# Side-chain replacements in a minibinder directed at a ChbG/HpnK family deacetylase

The target was a bacterial deacetylase of the ChbG/HpnK family, represented by this sequence: MKYIIVNADDLGTDIYRNRGIAEAVNAGVVTSVSVLVNGPAFDDAFARLPAWQGRGISVGLHLNLSEGYPACKGLSILPDENGCFRGKSSAHKLLMQKGNKELEREVALEIEAQIGLLESKTIRISHLDGHQHVHVFPAVIEAAVRVAQGHGISWLRIPEERATVPPVLGGGESHLLSREADMFSHLAVTARPFLGGSGVRTTNHFRGLYAKGMLSLAYLENLLALVPPGLTELMVHPGRAPAGPGQGPFAAFSNKDRESELDVLLDPRIIKILEEKKVSLTPYPETRP

The starting design was a 63-residue minibinder: MTAAEKRREVRDRNRFFRLFLARFGELLGEYGEPGILTYDEVFLRAWDEAEPIAKRLSEAEDA

Structure prediction before any mutation:
């Protein structure tokens, strides 16, 4: 049997991203969302979640340690002197550390606080993943698994992937993007053993690292034609973009590429190929398969 | 591919990423945002530095 979870990342970044994700949910192609609880549009995102969860859409925490403000008060290592997360460069340098116990303690506290923002509003969390894949970084993965386990969160994304579709079908600058995908896939490989014995599971397969920002219809059709047996997660970033310049740390990614990705996901050929290849759409399972 | 070829592939990948991630972390701290270089520029510099070193070490081990 072939099952695919289509997860839209970054719910909560802005109203336009939330609206585009909602279009994909309503079309039946997106079966899972992961939410930035410290994003500027979290309140709008939260307002949508109960109805979606009632329809069987799974809701995950999109762990954010790099942009915007921490959910936890009193941190001294993760934020800068202004109380903001340090941005992608500094945060990634910091999170590559191994064996820094004070940093790992702050990471655990922040994960707890982000989970708490969803749980305090009675949202059931199906899985963890991470903004810019921070959840698989050396300073994060052990705390992420432990905190997930303590909250009964059964799934964690392990974005291990090898390129299976030629980059030319994806378009654009593929060399840098492929190398970045290789790096995140390697971090995922190093993170996977932390799930052993924890009761926290991951999908059999992951797709989307090599398609980020470059998802074309041809690319997606080939990817879906090659879905292997078992449970696959496909990471996607659909959205609408504002007409003018956006604000805040997430604005650069909320661009026309989000709309292009949404249009690809909504193309009726996607449902047709899923049917032809006998691939079943599913949310993250509530019970272990 | 053979089991031996698969083990070499894993060794070479792990060697490269060990060198690359160490160098990437160093350069991010030294030059990264809010510094002189973007994240992507630091990434590419670290990659270009680590790749030939990793290749040379793998060739020496295989000799």

The site comprised two helical stretches of the target, around Lys88 to Met96 and Leu176 to Val189. From the binder's first helix, Phe17, Phe20, Leu21 and Phe24 converged on target Met183, while Leu28 lay against target Ser89 and Lys93. From the second helix, binder Tyr39 hydrogen-bonded to target His92, and binder Asp40, Phe43, Leu44, Trp47 and Asp48 lined the region of target Leu176 and Arg179.

All structures and outcomes described here were computed rather than measured, and real binding may differ. Each mutant was made from, and compared with, the best design available at the time, termed the reference.

## 1. Position 17

The first mutant carried tyrosine in place of binder Phe17, which had packed against target Asp182, Met183 and His186. Predicted binding was greatly diminished, and the starting design remained the reference. No reliable pose emerged. Since tyrosine differs only by a hydroxyl, the ring may have occupied a space too snug for an added polar group.

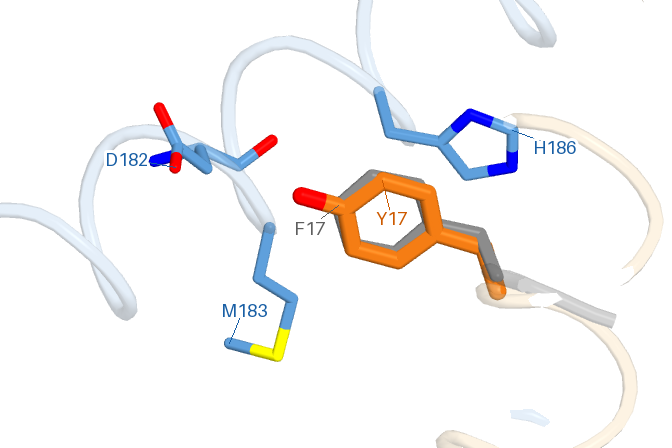
Tyrosine (orange) in place of binder Phe17 (gray), with target Asp182, Met183 and His186 in blue. Throughout, dashed lines are the polar contacts of just the one model drawn; the text follows the consensus of the predictions, so the two can differ.

## 2. Positions 24 and 44

Glutamate was put in place of binder Phe24, which had touched target Met183, and isoleucine in place of Leu44, which had touched target Leu176. The reference was predicted to be by far the better binder and was retained. The mutant could not be placed with confidence. A charge amid hydrophobic packing seemed the likelier cause, although the replacements were not separated.

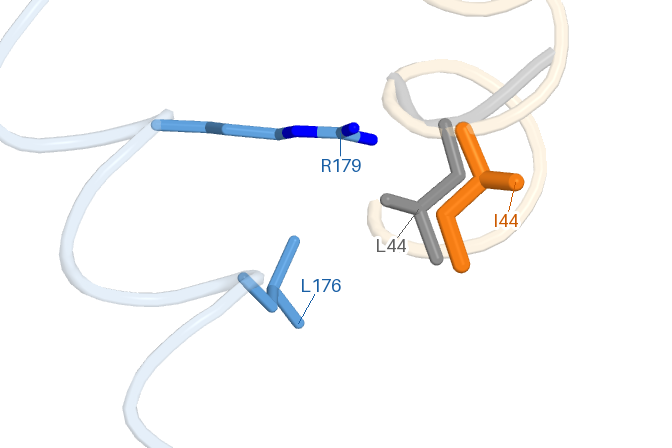
Isoleucine in place of binder Leu44, laid onto the earlier design's pose, with target Leu176 and Arg179.

## 3. Positions 29 and 33

This mutant had threonine in place of binder Gly29 and valine in place of Glu33. The glycine had only grazed target Lys93, and the glutamate, in the binder's loop, target Ser89 and Ser90. The pair made predicted binding much weaker and was discarded. The pose became uncertain, which such marginal contacts did not explain; the β-branched side chains may have strained the end of the helix or the loop.

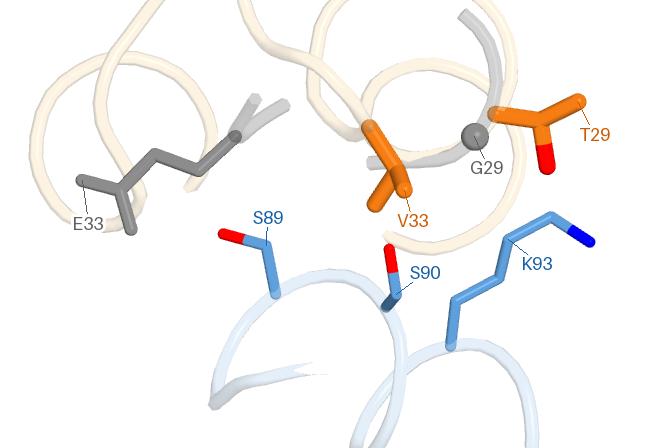
Valine in place of binder Glu33 and threonine in place of Gly29, laid onto the earlier design's pose, with target Ser89, Ser90 and Lys93.

## 4. Position 21

Phenylalanine was introduced in place of binder Leu21, which had rested against target Met96 and Met183. The binder bearing it outperformed the reference in the prediction and became the new reference. The ring kept both methionine contacts and also reached target Leu187, while binder Phe24 lost contact with Met183. The larger, flat side chain probably filled the hydrophobic surface between the target's helices more completely.

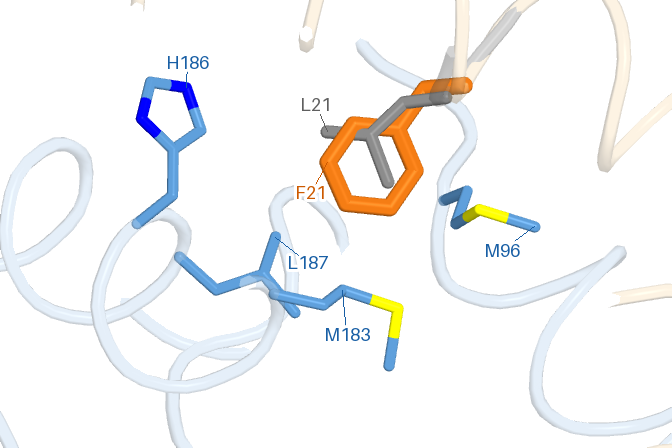
Phenylalanine in place of binder Leu21, with target Met96, Met183, His186 and Leu187.

## 5. Positions 38 and 44

Serine was put in place of binder Thr38, a loop residue without steady target contact, and aspartate in place of Leu44, which had packed against target Leu176. Relative to the reference, the pair seemed to favor complex formation in the model, and both were carried forward. Ser38 likewise made no lasting contact, whereas Asp44 exchanged the packing for a salt bridge with target Arg179. Binder Glu33 also came to lie against target Lys93. The new charge pair may have helped, but its share of the gain was not isolated.

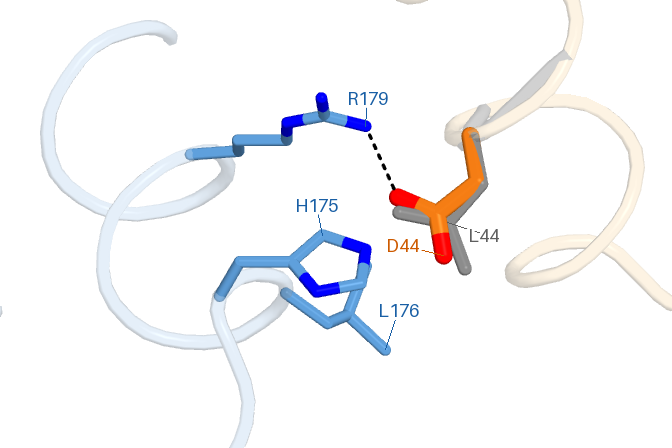
Aspartate in place of binder Leu44, with target His175, Leu176 and Arg179.

## 6. Positions 25 and 44

The next mutant carried arginine in place of binder Gly25, which had only brushed target Lys93 and Met96, and leucine in place of Asp44, the salt-bridge partner of target Arg179. Predicted binding was enhanced, and this mutant became the reference. Arg25 packed against target Met96, presumably through its aliphatic stem, and Leu44 returned to target Leu176. Neither replacement could be credited alone. Since improved designs had contained both aspartate and leucine, position 44 appeared to accommodate either a salt bridge or hydrophobic packing.

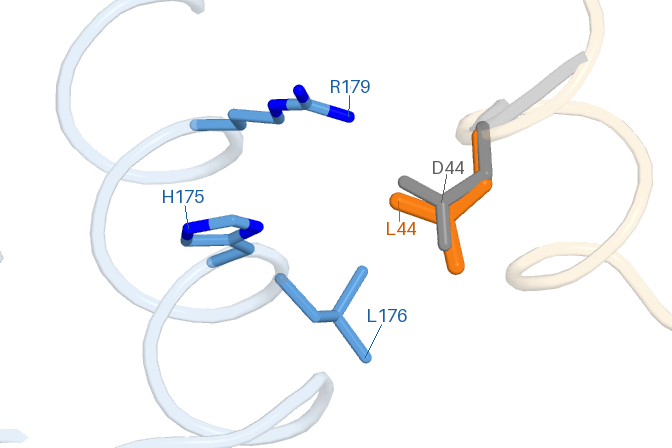
Leucine in place of binder Asp44, with target His175, Leu176 and Arg179.

## 7. Position 24

Asparagine was put in place of binder Phe24, which by now lay against target Met96. The prediction left the reference as much the better binder, and it was kept. The mutant had no dependable pose. Together with the earlier glutamate mutant, this suggested that a smaller, polar side chain, charged or not, could not substitute for the ring's hydrophobic surface.

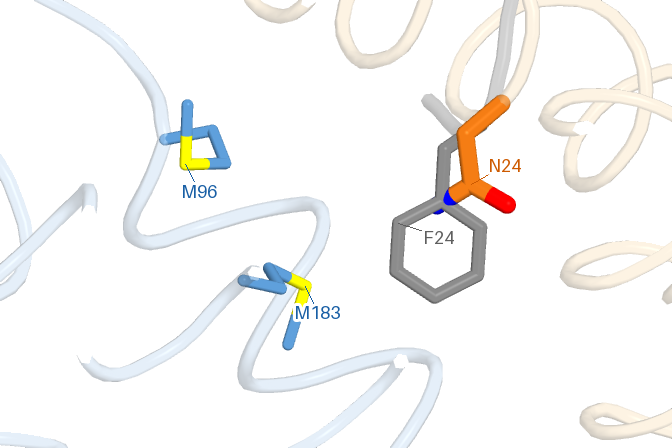
Asparagine in place of binder Phe24, with target Met96 and Met183.

## 8. Positions 13 and 40

This mutant combined aspartate in place of binder Arg13 with asparagine in place of Asp40. The arginine had scarcely reached target His186 and Val189; Asp40 had packed against target Leu176, close to the like charge of target Glu180. The replacements made computed binding far weaker and were dropped. No confident complex was obtained, although neutralizing Asp40 might have been expected to relieve repulsion. The contacts did not show which replacement was responsible.

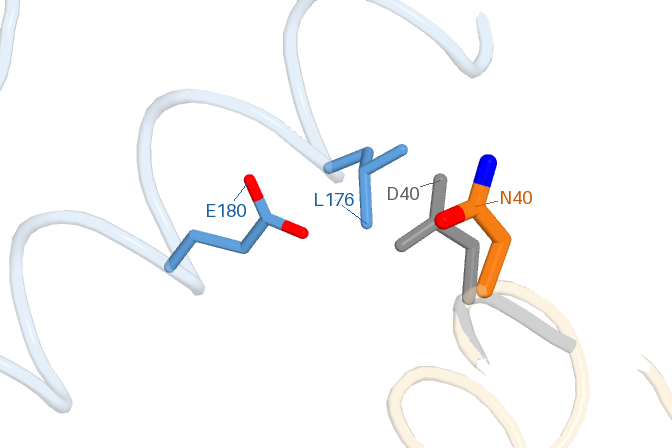
Asparagine in place of binder Asp40, laid onto the earlier design's pose, with target Leu176 and Glu180.

## 9. Position 20

Glutamine was introduced in place of binder Phe20, which had packed against target Met183. The binder bearing it was predicted to fall far short of the reference, which stood. Its position on the target was unresolved. Methionine sits well against aromatic rings, and a flexible amide probably left both Met183 and the binder's neighboring phenylalanines less well packed.

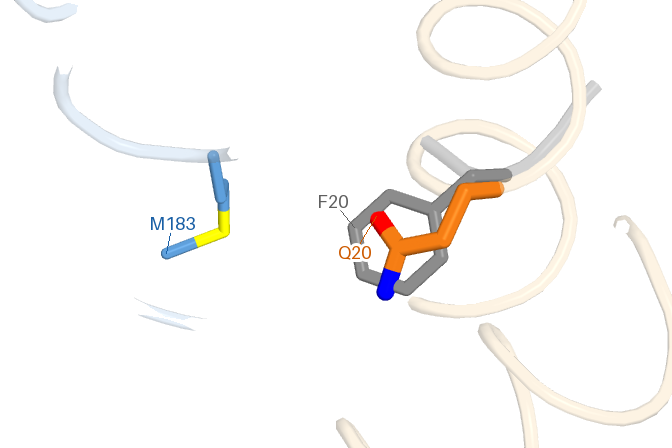
Glutamine in place of binder Phe20, laid onto the earlier design's pose, with target Met183.

## 10. Position 13

Lysine was put in place of binder Arg13, which had lightly touched target His186 and Val189. The replacement seemed to leave modelled complex formation unaffected, and the reference kept its arginine. Lys13 merely grazed His186. Exchanging one long, positive side chain for another at the rim of the interface apparently mattered little.

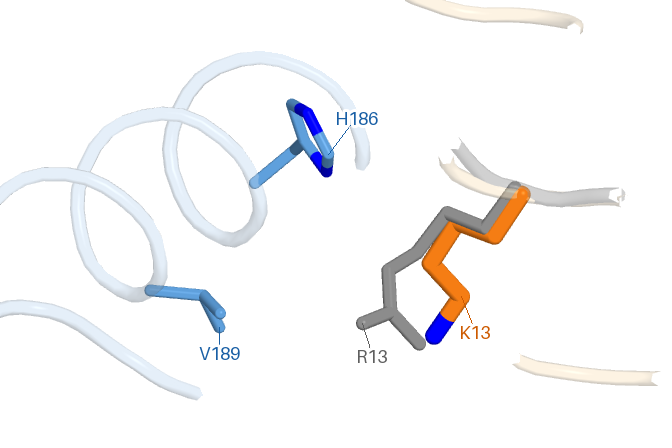
Lysine in place of binder Arg13, with target His186 and Val189.

## 11. Position 51

This mutant had serine in place of binder Glu51, which had made only glancing contact with target Arg179. Predicted binding was essentially preserved, and the reference was unchanged. Ser51 had no steady contact with the target. The glutamate had probably contributed little, perhaps because binder Asp48 already paired with Arg179.

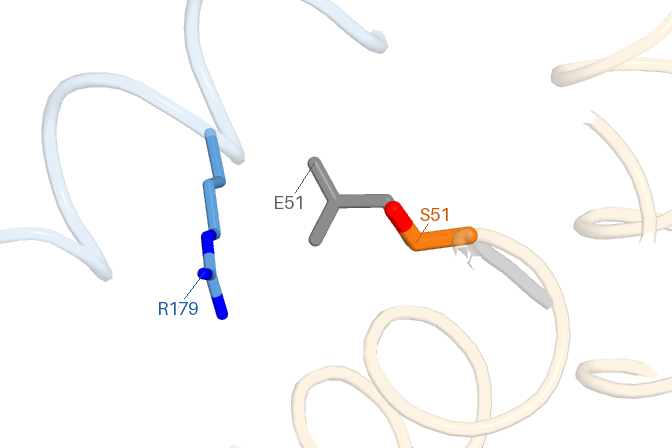
Serine in place of binder Glu51, with target Arg179.

## 12. Position 44

Tyrosine was put in place of binder Leu44, which had packed against target Leu176. The reference was expected to be the better binder by a wide margin and was retained. Tyr44 hydrogen-bonded to the backbone of target Leu176 and packed against that residue and Arg179, but binder Asp40 and Phe43 both lost contact with Leu176. A position that had accepted the smaller leucine and aspartate seemed able to hold the ring only at its neighbors' expense.

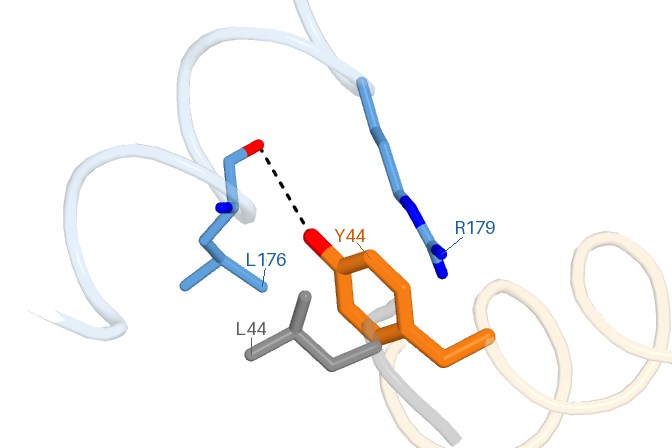
Tyrosine in place of binder Leu44, with target Leu176 and Arg179.

## 13. Position 21

Tyrosine was introduced in place of binder Phe21, which had contacted target Met96, Met183 and Leu187. It made predicted binding about the same, and phenylalanine was kept. Tyr21 retained Met183 and Leu187 but left Met96, instead packing against and hydrogen-bonding to target His186. Binder Asn14 also hydrogen-bonded to His186, and binder Arg13 packed against it while approaching the like charge of target Arg162. These gains and losses may have roughly cancelled.

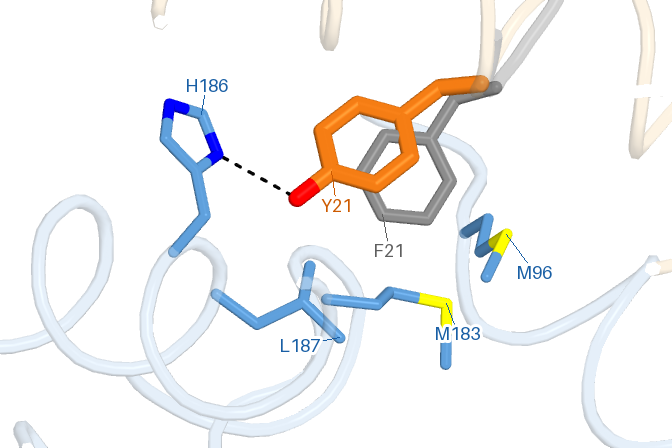
Tyrosine in place of binder Phe21, with target Met96, Met183, His186 and Leu187.

## 14. Position 43

Tryptophan was put in place of binder Phe43, which had lain among target Leu176, Arg179, Glu180 and Met183. The binder bearing it greatly underperformed the reference in the prediction and was not adopted. No trustworthy pose was found. The indole was probably too large for so enclosed a position.

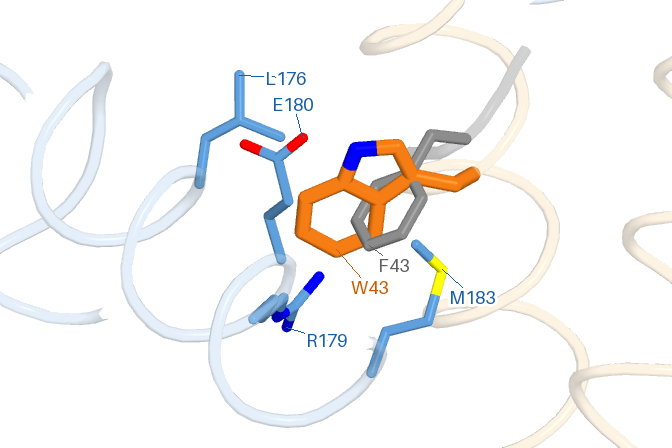
Tryptophan in place of binder Phe43, with target Leu176, Arg179, Glu180 and Met183.

## The final design and the preferences of the site

The best design overall was the sixth mutant: MTAAEKRREVRDRNRFFRLFFARFRELLGEYGEPGILSYDEVFLRAWDEAEPIAKRLSEAEDA

It differed from the start by phenylalanine in place of Leu21, arginine in place of Gly25 and serine in place of Thr38. It was predicted to bind far better than the starting design, through a confidently modelled interface.

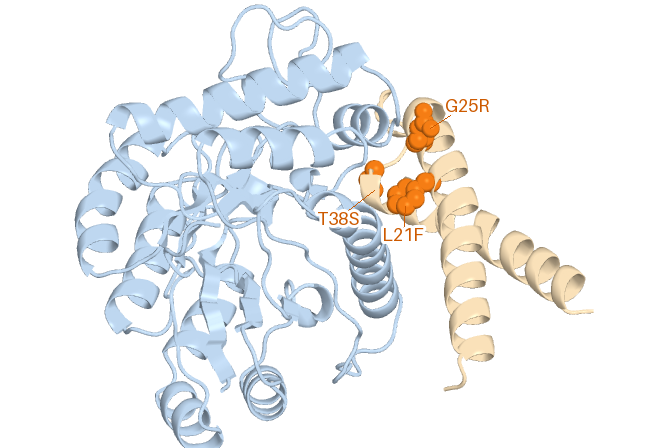
The whole final complex, with the target in pale blue, the binder in pale orange and the side chains that differ from the start as orange spheres.

The predictions favored an aromatic cluster over target Met183 and Met96, with phenylalanine at binder positions 17, 20, 24 and 43. At position 21, a ring large enough to reach target Leu187 was preferred to leucine, and tyrosine served about as well as phenylalanine. Position 44 suited a medium-sized side chain, either leucine against target Leu176 or aspartate against target Arg179.

Around this core, the best model placed binder Arg25 on target Met96, paired binder Glu33 with target Lys93 and binder Asp48 with target Arg179, and retained the contacts of binder Leu28, Tyr39, Asp40 and Trp47. None of these positions was varied alone. At the rim, lysine at 13 and serine at 51 were tolerated.

The predictions argued against polar side chains at 20 and 24, an added hydroxyl at 17, and larger rings at 43 and 44. They also disfavored threonine at 29 combined with valine at 33, and aspartate at 13 combined with asparagine at 40. Overall, they favored closely fitted hydrophobic packing over the target's methionines, with charge pairs at its edges.